Student: How does an antibody grip a surface crowded with glutamates, yet interrupted by basic and aromatic side chains? That is the problem posed by this site on a histidine kinase from Pseudomonadota.

The target is: MTIARPVATAVAALLMIAPAFAKNFAVPTKNPAVTITVPNDWKTQAIGYGYSARPQDESVFFSVEFADARNIDKMMATNDAWMKENKIKKVEPIKADAPLNGIPATVFQYRTTDENGPTKVDFILLPAGENRVIMLTVWGSDEEREAHGNELDAIFGSIKSIN

The starting Fv is: VH: EVQLVQSGAEVKKPGESLKISCKGSGYKFTSSRIGWVRQMPGKGLEWMGIIFLYDSDIRYSPSFQGQVTISADKSITTAYLQWSSLKASDTAMYYCARIYQKGPSIKADLWGQGTLVTVSS VL: DIVMTQTPLSSPVTLGQPASISCRSSQSLLGWRGGNYLSWLQQRPGQPPRLLIYEASYRASGVPDRFSGSGAGTDFTLKISRVEAEDVGVYYCMQTRQYPYTFGGGTKVEIK

Computed backbone of the complex, before any changes:
Amino acid sequence: MTIARPVATAVAALLMIAPAFAKNFAVPTKNPAVTITVPNDWKTQAIGYGYSARPQDESVFFSVEFADARNIDKMMATNDAWMKENKIKKVEPIKADAPLNGIPATVFQYRTTDENGPTKVDFILLPAGENRVIMLTVWGSDEEREAHGNELDAIFGSIKSIN
Amino acid sequence: EVQLVQSGAEVKKPGESLKISCKGSGYKFTSSRIGWVRQMPGKGLEWMGIIFLYDSDIRYSPSFQGQVTISADKSITTAYLQWSSLKASDTAMYYCARIYQKGPSIKADLWGQGTLVTVSS
Amino acid sequence: DIVMTQTPLSSPVTLGQPASISCRSSQSLLGWRGGNYLSWLQQRPGQPPRLLIYEASYRASGVPDRFSGSGAGTDFTLKISRVEAEDVGVYYCMQTRQYPYTFGGGTKVEIK
């Protein structure tokens, strides 16, 4: 009886999960401010100022984008247009400040409706230095997010400031 | 079984009223939308309108606004399309479809079998 | 309204050969945060429509991989890599970028 058999079994198990289970992104791609890791089986797409990601059932939408902090009004207008495009009823958000992985964050939370019923949209602003912010968007009902809770927790826990 | 079952074929005269049905089963009816699609004989597909079952909001395509009424009875999981006064030009196949949409992702993956409506003198 | 223009109107093909269907929209179907609001439907003779492709390029459940969608913005393509007898029917593009939703005019695929 040798240690080599358990090592071979462990190597086989590692090979069974060796396919990348996660995708790593730097945002922005030039002079990055943060890194983020998304499950490999989520659908990801490059967008103008970052990336979007959705699970296979598409019940939750996530995005990470950088923006110019000097143009907050333009950023908020873009958020309004995006919500209108997706038939998300505009309401007054709840604003809160809370850390995300030790990074100061400001959250704007909309508890509202979309075409499918009750839903929630969060815009989360992280400072990115040099008059930049990172904006996270999360769209999905409490139930939809709970169904993907472990994956969402992993995504948020992966967010790291580059500096 | 998850399905949409439409009411049977109709033969009508101009000026008569008509209400056709689309019954959903095997899924949560109120968490989706029902769209109505017309297909005139030998022609393509046309969106007529959509009912949002969560809040009963209705959106008509402009050419069908005022021409038909879309409604639903959630207690029997049924959507309806109705005319107060049929015209010969209403002769067509009518489909209902369940729609779930989140952004660009649309799941119009469940269709009724169609209801043929024939309007002739 | 967003006008959807399909070409060709008819596509007779030999079994096992490819088919390609074009769809052009009068306005961009690209969303504010990505994704194209375009679907492809198949209608076999005597049957209701069936979803083939959503978001320009994703196959719906149960759709064979010989069907593929591509394109962005205003120009989209549906390809069938090897046409089979069961692929006979009419194919429609559909936009859901804005209400009212609109269809292309359809492309009839038939075996010659």
């Amino acid at each position: 009886m040798t240690i080599a058999r358990p090592v071979a079994t462990a190597v086989a198990a590692l090979l069974m999960i060796a396919p990348a289970f996660a995708k790593n992104f730097a945002v922005p791609t030039k002079n990055p401010a943060v890194t983020i890791t998304v499950p490999n089986d989520w659908k990801t797409q490059a967008i103008g100022y970052g990336y979007s990601a959705r699970p296979q059932d598409e019940s939750v939408f996530f995005s990470v984008e950088f923006a110019d902090a000097r143009n907050i009004d333009k950023m908020m207008a873009t958020n309004d247009a995006w919500m209108k495009e997706n038939k998300i009823k505009k309401v007054e958000p709840i604003k809160a400040d809370a850390p995300l992985n030790g990074i100061p964050a400001t959250v704007f939370q909309y508890r509202t409706t979309d075409e499918n019923g009750p839903t929630k949209v969060d815009f989360i602003l992280l400072p990115a230095g040099e008059n930049r912010v990172i904006m996270l968007t999360v769209w999905g009902s409490d139930e939809e997010r709970e169904a993907h809770g472990n994956e969402l927790d992993a995504i948020f826990g992966s967010i790291k400031s580059i500096n | 079984e998850v399905q949409l079952v439409q009411s049977g074929a109709e033969v009508k005269k101009p000026g008569e009223s008509l209400k056709i049905s689309c019954k959903g089963s095997g899924y949560k009816f109120t968490s989706s939308r029902i769209g109505w699609v017309r297909q005139m004989p030998g022609k393509g597909l046309e969106w007529m309108g959509i009912i949002f079952l969560y809040d009963s909001d209705i959106r008509y395509s402009p050419s069908f606004q005022g021409q038909v009424t879309i409604s639903a009875d959630k207690s029997i999981t049924t959507a309806y399309l109705q005319w107060s006064s049929l015209k010969a030009s209403d002769t067509a196949m009518y489909y209902c479809a369940r729609i779930y949409q989140k952004g660009p992702s649309i799941k119009a993956d469940l269709w009724g079998q169609g209801t043929l409506v024939t309007v002739s003198s | 309204d967003i006008v959807m223009t399909q070409t060709p109107l008819s596509s007779p093909v030999t079994l096992g050969q490819p088919a390609s269907i074009s769809c052009r929209s009068s306005q961009s179907l690209l969303g504010w945060r990505g994704g194209n609001y375009l679907s492809w439907l198949q209608q076999r003779p005597g049957q209701p429509p069936r979803l083939l492709i959503y978001e320009a390029s994703y196959r719906a459940s149960g759709v064979p991989d010989r069907f593929s969608g591509s394109g962005a913005g205003t120009d989209f393509t549906l390809k069938i890599s090897r046409v089979e007898a069961e692929d006979v029917g009419v194919y429609y593009c559909m936009q859901t970028r804005q209400y009212p939703y609109t269809f292309g005019g359809g492309t009839k695929v038939e075996i010659k």

Tutor: We can compare candidates, each a mutation of the best design so far. All structures and effects come from comparing computed models of the interface, and none is measured. Binder residues carry VH or VL, the rest are the target's, and numbering is sequential along each chain.

Student: Explain what VL Y101F does to binding.

Tutor: It is predicted to impair binding severely. VL Tyr101 only grazes target Glu115, yet without its hydroxyl the complex cannot be modelled reliably. That faint contact does not explain the loss.

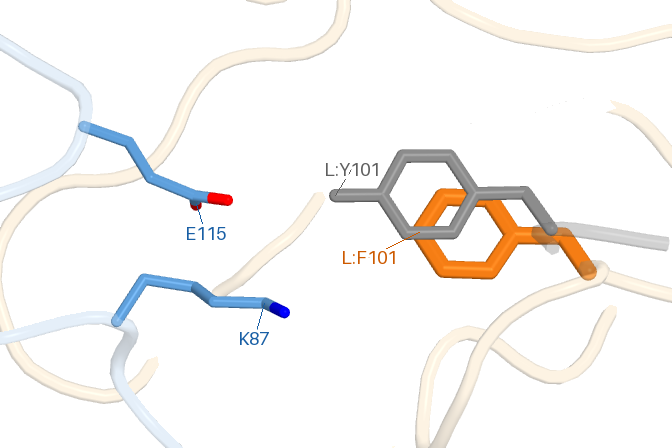
VL Y101F near Lys87 and Glu115, with the old side chain gray, the new one orange and target residues blue. Each close-up shows one of several predicted models, with close polar atoms joined by dashes; the text goes by what most predictions agree on, which may be fewer bonds.

Student: Does binding get worse or better with VH K102G?

Tutor: Worse, the prediction says. VH Lys102 lies against target Ser59, Val60 and Trp139, hydrogen-bonds to the Ser59 backbone and forms a salt bridge with Glu144. Glycine offers neither the long hydrocarbon stem nor the charge, which probably accounts for the drop.

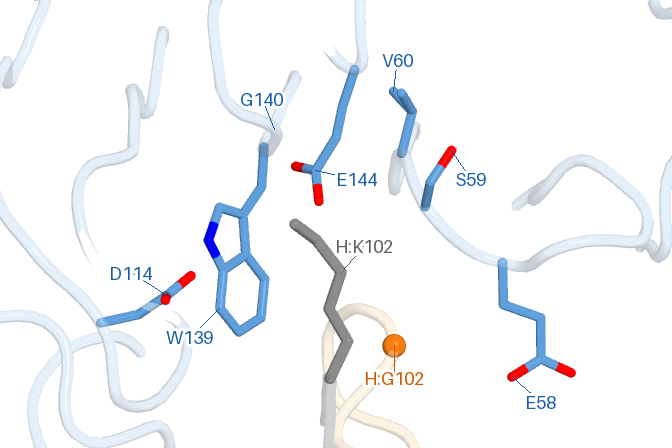
VH K102G among target Ser59, Val60, Trp139 and Glu144.

Student: Is the interaction likely to be reinforced by VL S57R?

Tutor: Yes, reinforcement is predicted, and the mutation is kept. In CDR-L2, VL Ser57 makes no lasting contact, whereas arginine just reaches target Gln45. Extra length and positive charge may suit this acidic target, though so light a touch explains little.

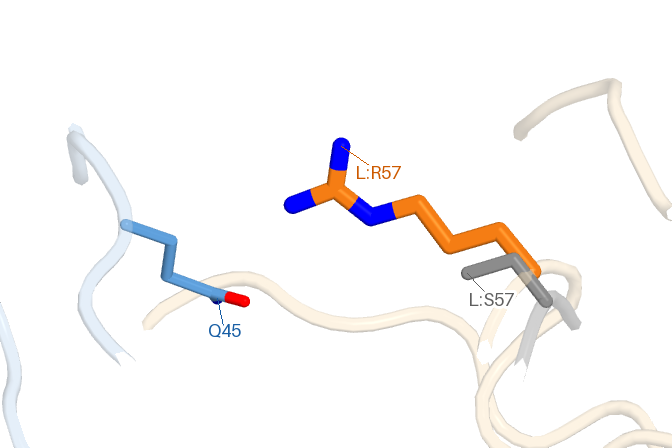
VL S57R beside target Gln45.

Student: What does VH K102V do to binding?

Tutor: It sharply impairs predicted binding. The CDR-H3 lysine now pairs with both target Asp114 and Glu144, while valine yields no dependable binding arrangement. As with glycine, reach and charge seem to be missing.

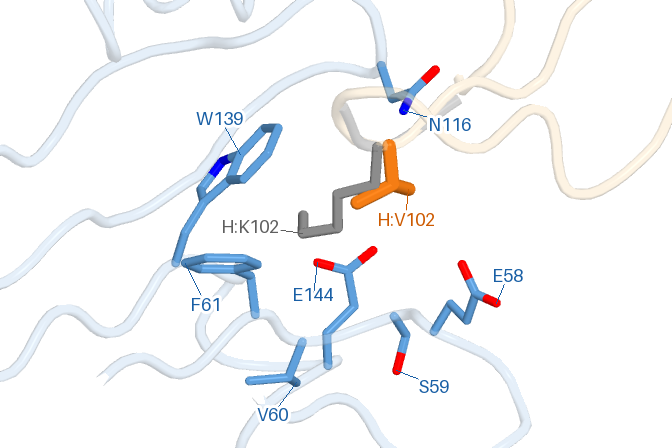
VH K102V among target Ser59, Trp139 and Glu144.

Student: Is binding worse or better with VH Y54M?

Tutor: Much better, as modelled, so it carries forward. VH Tyr54 in CDR-H2 rests on target Gly117 and Pro118; methionine lies against Glu115 instead, and the antibody shifts. VH Ser31 gains a hydrogen bond to the Glu115 backbone, and VH Phe52 and VH Asp57 engage Lys87, although CDR-H3 loses hydrogen bonds to Ser59 and Glu144. The flexible side chain may allow a better overall seating.

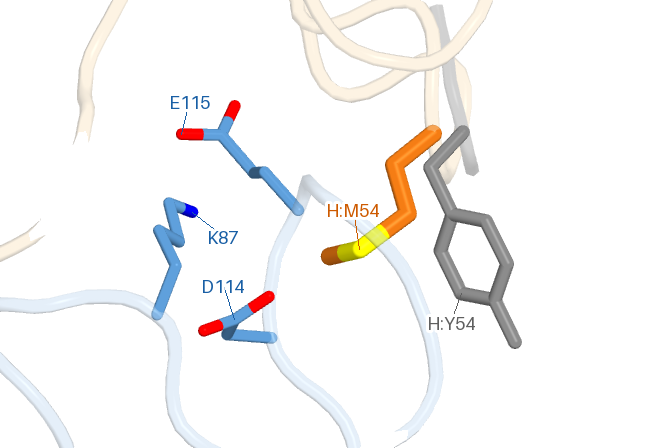
VH Y54M near target Lys87, Asp114 and Glu115, with the old binder overlaid on the new pose.

Student: Is VH F52S likely to reinforce the interaction?

Tutor: No, it is expected to undermine it. The VH Phe52 ring leans on target Lys87, while serine merely brushes Glu115. The salt bridge from VH Asp57 to Lys87 and the packing of VH Met54 on Glu115 also go, suggesting that the ring supports this seating.

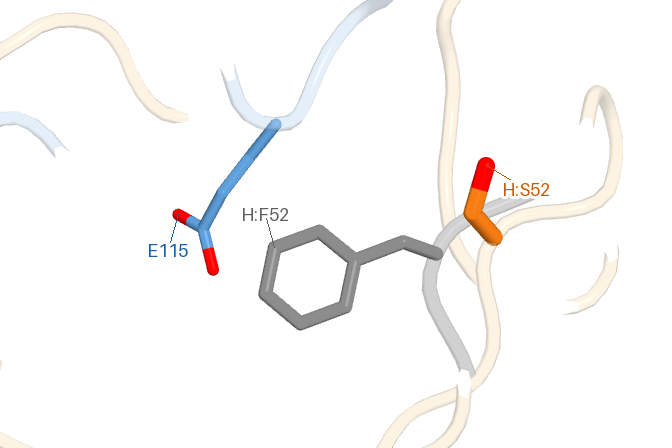
VH F52S near target Glu115, with the old binder overlaid on the new pose.

Student: Explain the effect of VL Y54F.

Tutor: It greatly impairs modelled binding. This framework tyrosine hydrogen-bonds to target Lys43 and Glu58. Phenylalanine sits against Glu58 but can make neither bond, so the hydroxyl appears to be what matters.

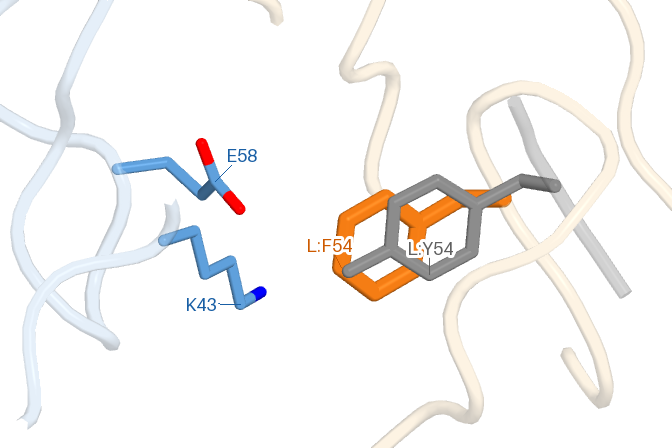
VL Y54F beside target Lys43 and Glu58.

Student: Does VL R33Q make binding worse or better?

Tutor: Far worse, by prediction. VL Arg33 in CDR-L1 forms a salt bridge with target Glu65, hydrogen-bonds to Asn79 and lies against Ile47, Phe61 and Trp82. Glutamine, shorter and neutral, presumably cannot do all this, and no trustworthy pose emerges.

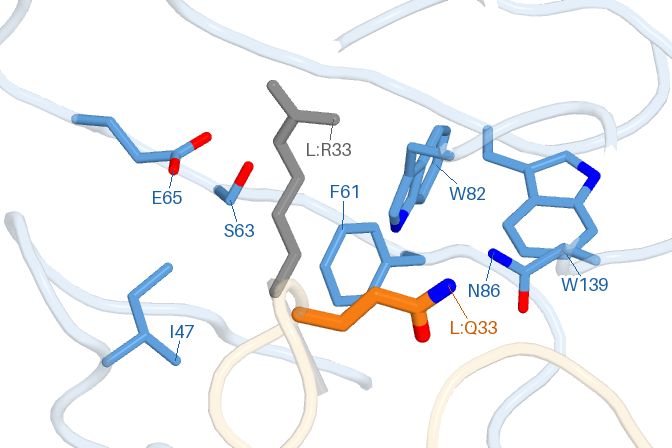
VL R33Q overlaid on the earlier pose, near target Ile47, Phe61, Glu65 and Trp82.

Student: Would VL E55D reinforce the interaction?

Tutor: No, it is predicted to weaken it. Aspartate keeps the salt bridge to target Arg54 and avoids the glutamate's closeness to negative Glu58. However, VH Asp57 loses its bridge to Lys87 and VH Tyr100 its hydrogen bond to Asn116, so the shorter link may have costs elsewhere.

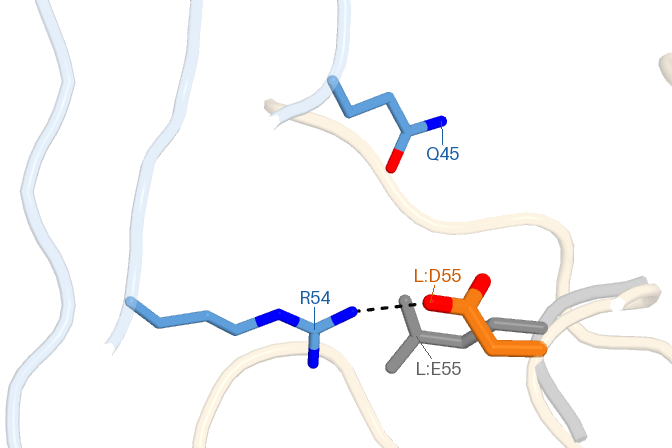
VL E55D beside target Gln45 and Arg54.

Student: How does VL G34A affect binding?

Tutor: It enhances predicted binding and joins the best design so far. Like glycine, alanine only skims target Gln45 and Ile47. VL Trp32 gains packing on Glu85, while VL Arg33 loses Ile47 and Phe61, and VH Asp57 loses its salt bridge. The methyl might steady CDR-L1, but the contacts leave the reason open.

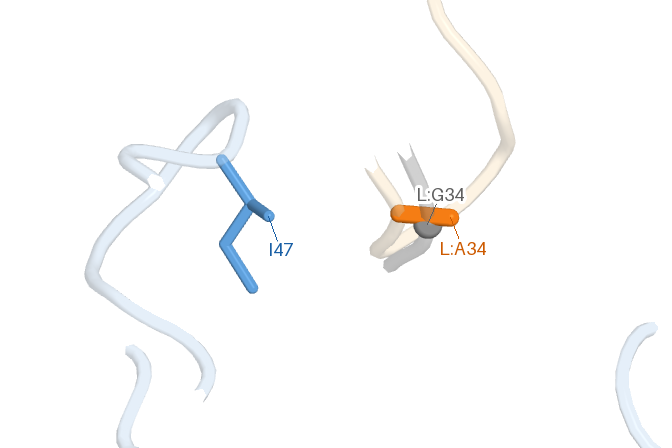
VL G34A beside target Ile47.

Student: Is the VH D57P candidate worse or better?

Tutor: Much worse, in the model. VH Asp57 by now hardly reaches target Lys87, and proline makes no stable contact. VH Phe52 and VH Met54 both leave Lys87, perhaps because proline constrains the CDR-H2 backbone.

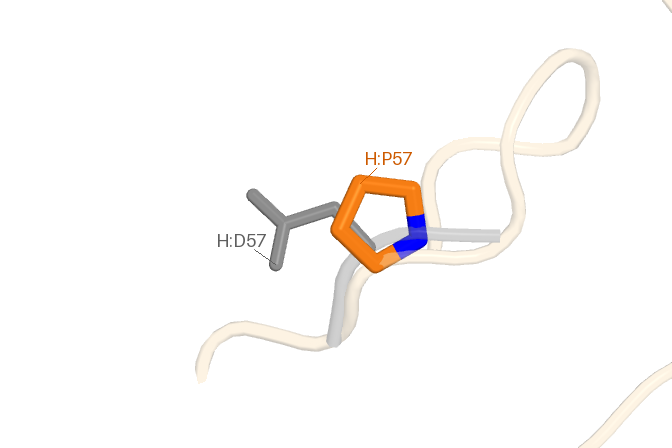
VH D57P, with the old binder overlaid on the new pose and no target residue close enough to draw.

Student: Is VH K107N likely to strengthen the interaction?

Tutor: No, weakening is expected. VH Lys107 in CDR-H3 forms a salt bridge with target Glu58. Asparagine holds no contact, probably for want of charge and length.

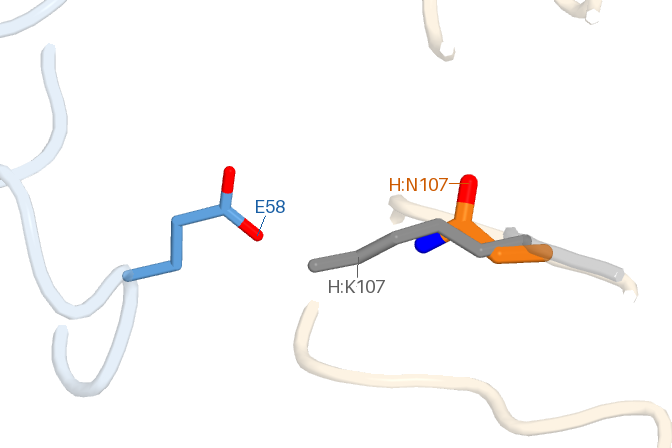
VH K107N beside target Glu58.

Student: Explain what VL G35R does.

Tutor: It badly impairs computed binding. VL Gly35 lightly touches target Gln45, and with arginine the antibody finds no convincing placement. The loop may lack room for a large side chain, or need glycine's backbone freedom.

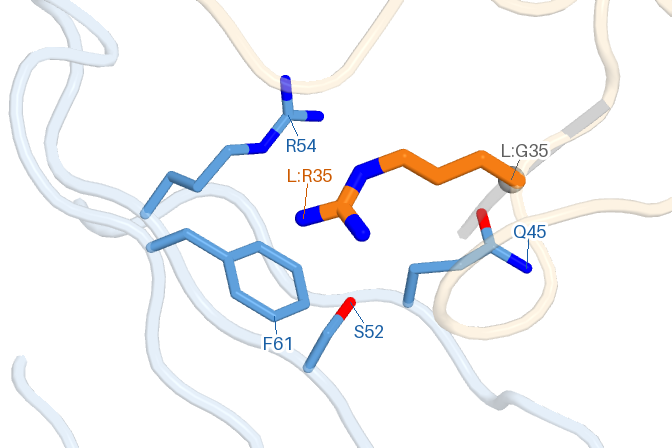
VL G35R overlaid on the earlier pose, near target Gln45, Ser52, Arg54 and Phe61.

Student: Does binding get worse or better with VL W32M?

Tutor: Far worse, according to the prediction. Both side chains lie along the target helix at Thr78, Ala81, Trp82 and Glu85, so the local partners do not explain it. The broad, rigid indole may cover that helix better. Farther away, VH Phe52 and VH Met54 also lose Lys87.

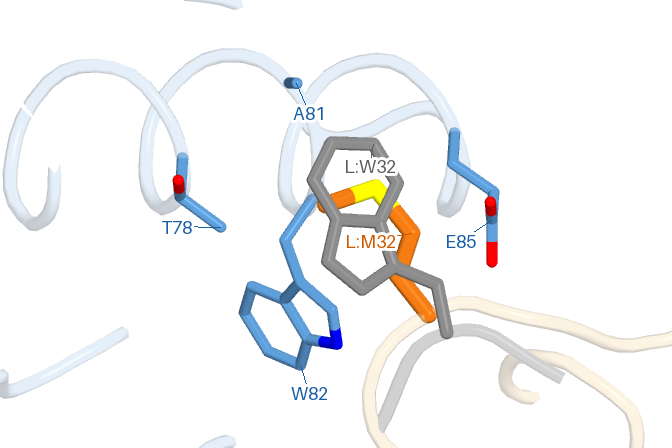
VL W32M against target Thr78, Ala81, Trp82 and Glu85.

Student: Would the interaction be reinforced by VH K107Q?

Tutor: No, the model has it undermined. The lysine's salt bridge to target Glu58 becomes a glancing contact. Both neutral amides fall short here, which points to the charge.

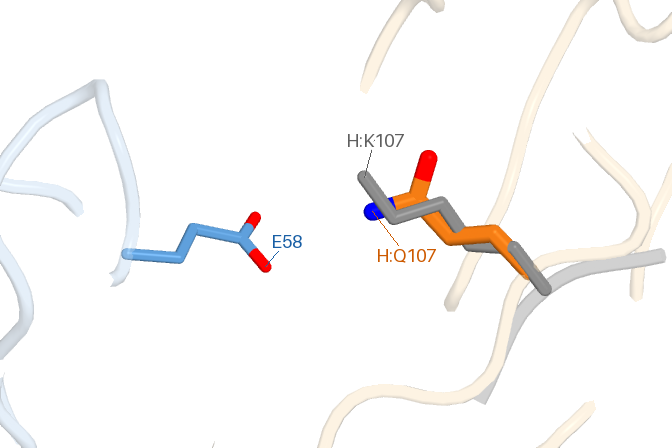
VH K107Q beside target Glu58.

Student: What does VH G103M do to binding?

Tutor: It is predicted to impair it. VH Gly103 scarcely meets target Asn86 and Trp139, whereas methionine nestles against Ser59, Val60, Phe61 and Trp139. Yet VH Tyr100 loses its packing on Asn116, so the added bulk may disturb CDR-H3.

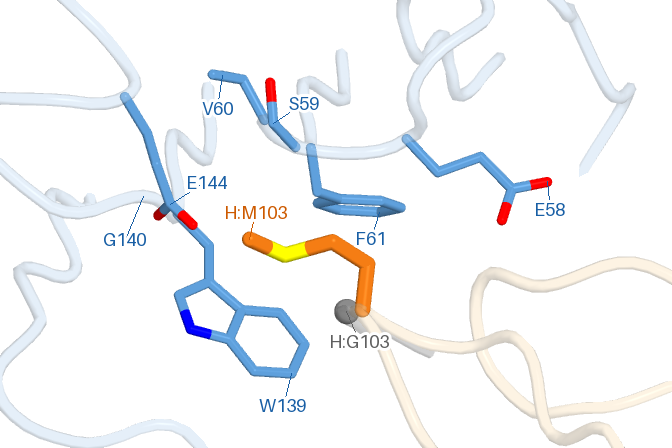
VH G103M among target Ser59, Val60, Phe61 and Trp139.

Student: Is binding worse or better with VL R33S?

Tutor: Much worse, as computed. The arginine engages target Glu65, Asn79 and Trp82, and serine gives no reliable complex. Together with glutamine, this suggests a need for a long, positive side chain.

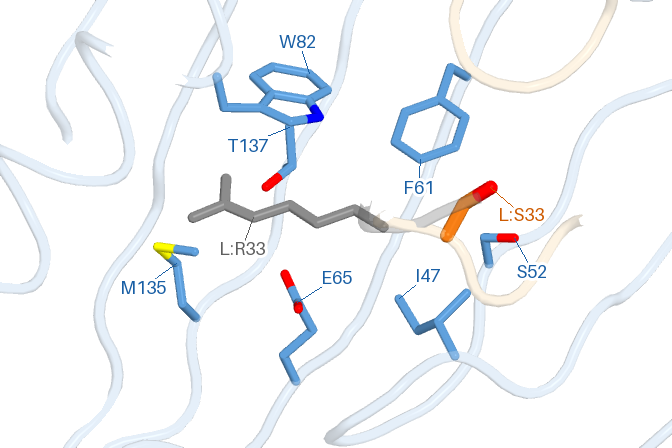
VL R33S overlaid on the earlier pose, near target Phe61, Glu65 and Trp82.

Student: Which candidate ranks highest overall?

Tutor: The one combining VH Y54M, VL S57R and VL G34A, predicted to bind far better than the start. In its confidently modelled interface, VL Arg57 hydrogen-bonds to target Gln45 and the Thr44 backbone.

Its sequence is: VH: EVQLVQSGAEVKKPGESLKISCKGSGYKFTSSRIGWVRQMPGKGLEWMGIIFLMDSDIRYSPSFQGQVTISADKSITTAYLQWSSLKASDTAMYYCARIYQKGPSIKADLWGQGTLVTVSS VL: DIVMTQTPLSSPVTLGQPASISCRSSQSLLGWRAGNYLSWLQQRPGQPPRLLIYEARYRASGVPDRFSGSGAGTDFTLKISRVEAEDVGVYYCMQTRQYPYTFGGGTKVEIK

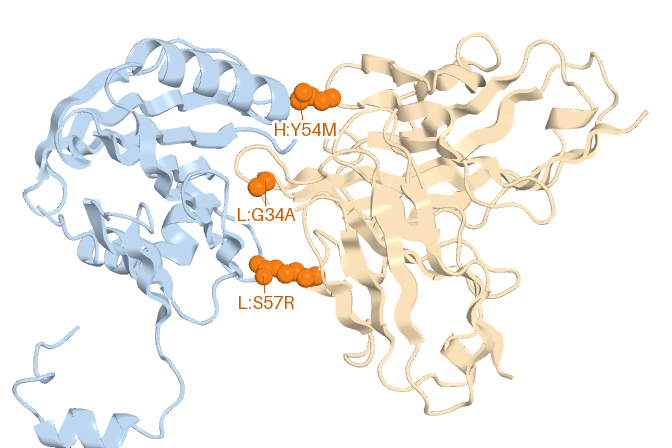
The final complex, with the target pale blue, the binder pale orange and the mutated side chains as orange spheres.

Student: So what does this target want from a binder?

Tutor: The predictions favor long, positive side chains facing its acids: VL Arg33 at Glu65, VH Lys102 at Glu144 and VH Lys107 at Glu58. They also favor the VL Tyr54 hydroxyl by Lys43 and Glu58, the full reach of VL Glu55 toward Arg54, and VL Arg57 by Gln45. For packing, they prefer aromatic VL Trp32 on the helix, aromatic VH Phe52 on Lys87 and flexible VH Met54 against Lys87 and Glu115, with small VL Ala34 in CDR-L1. They argue against neutralizing those charges, stripping the hydroxyl from VL Tyr54 or VL Tyr101, putting proline in place of VH Asp57, or placing bulky side chains at VL Gly35 or VH Gly103.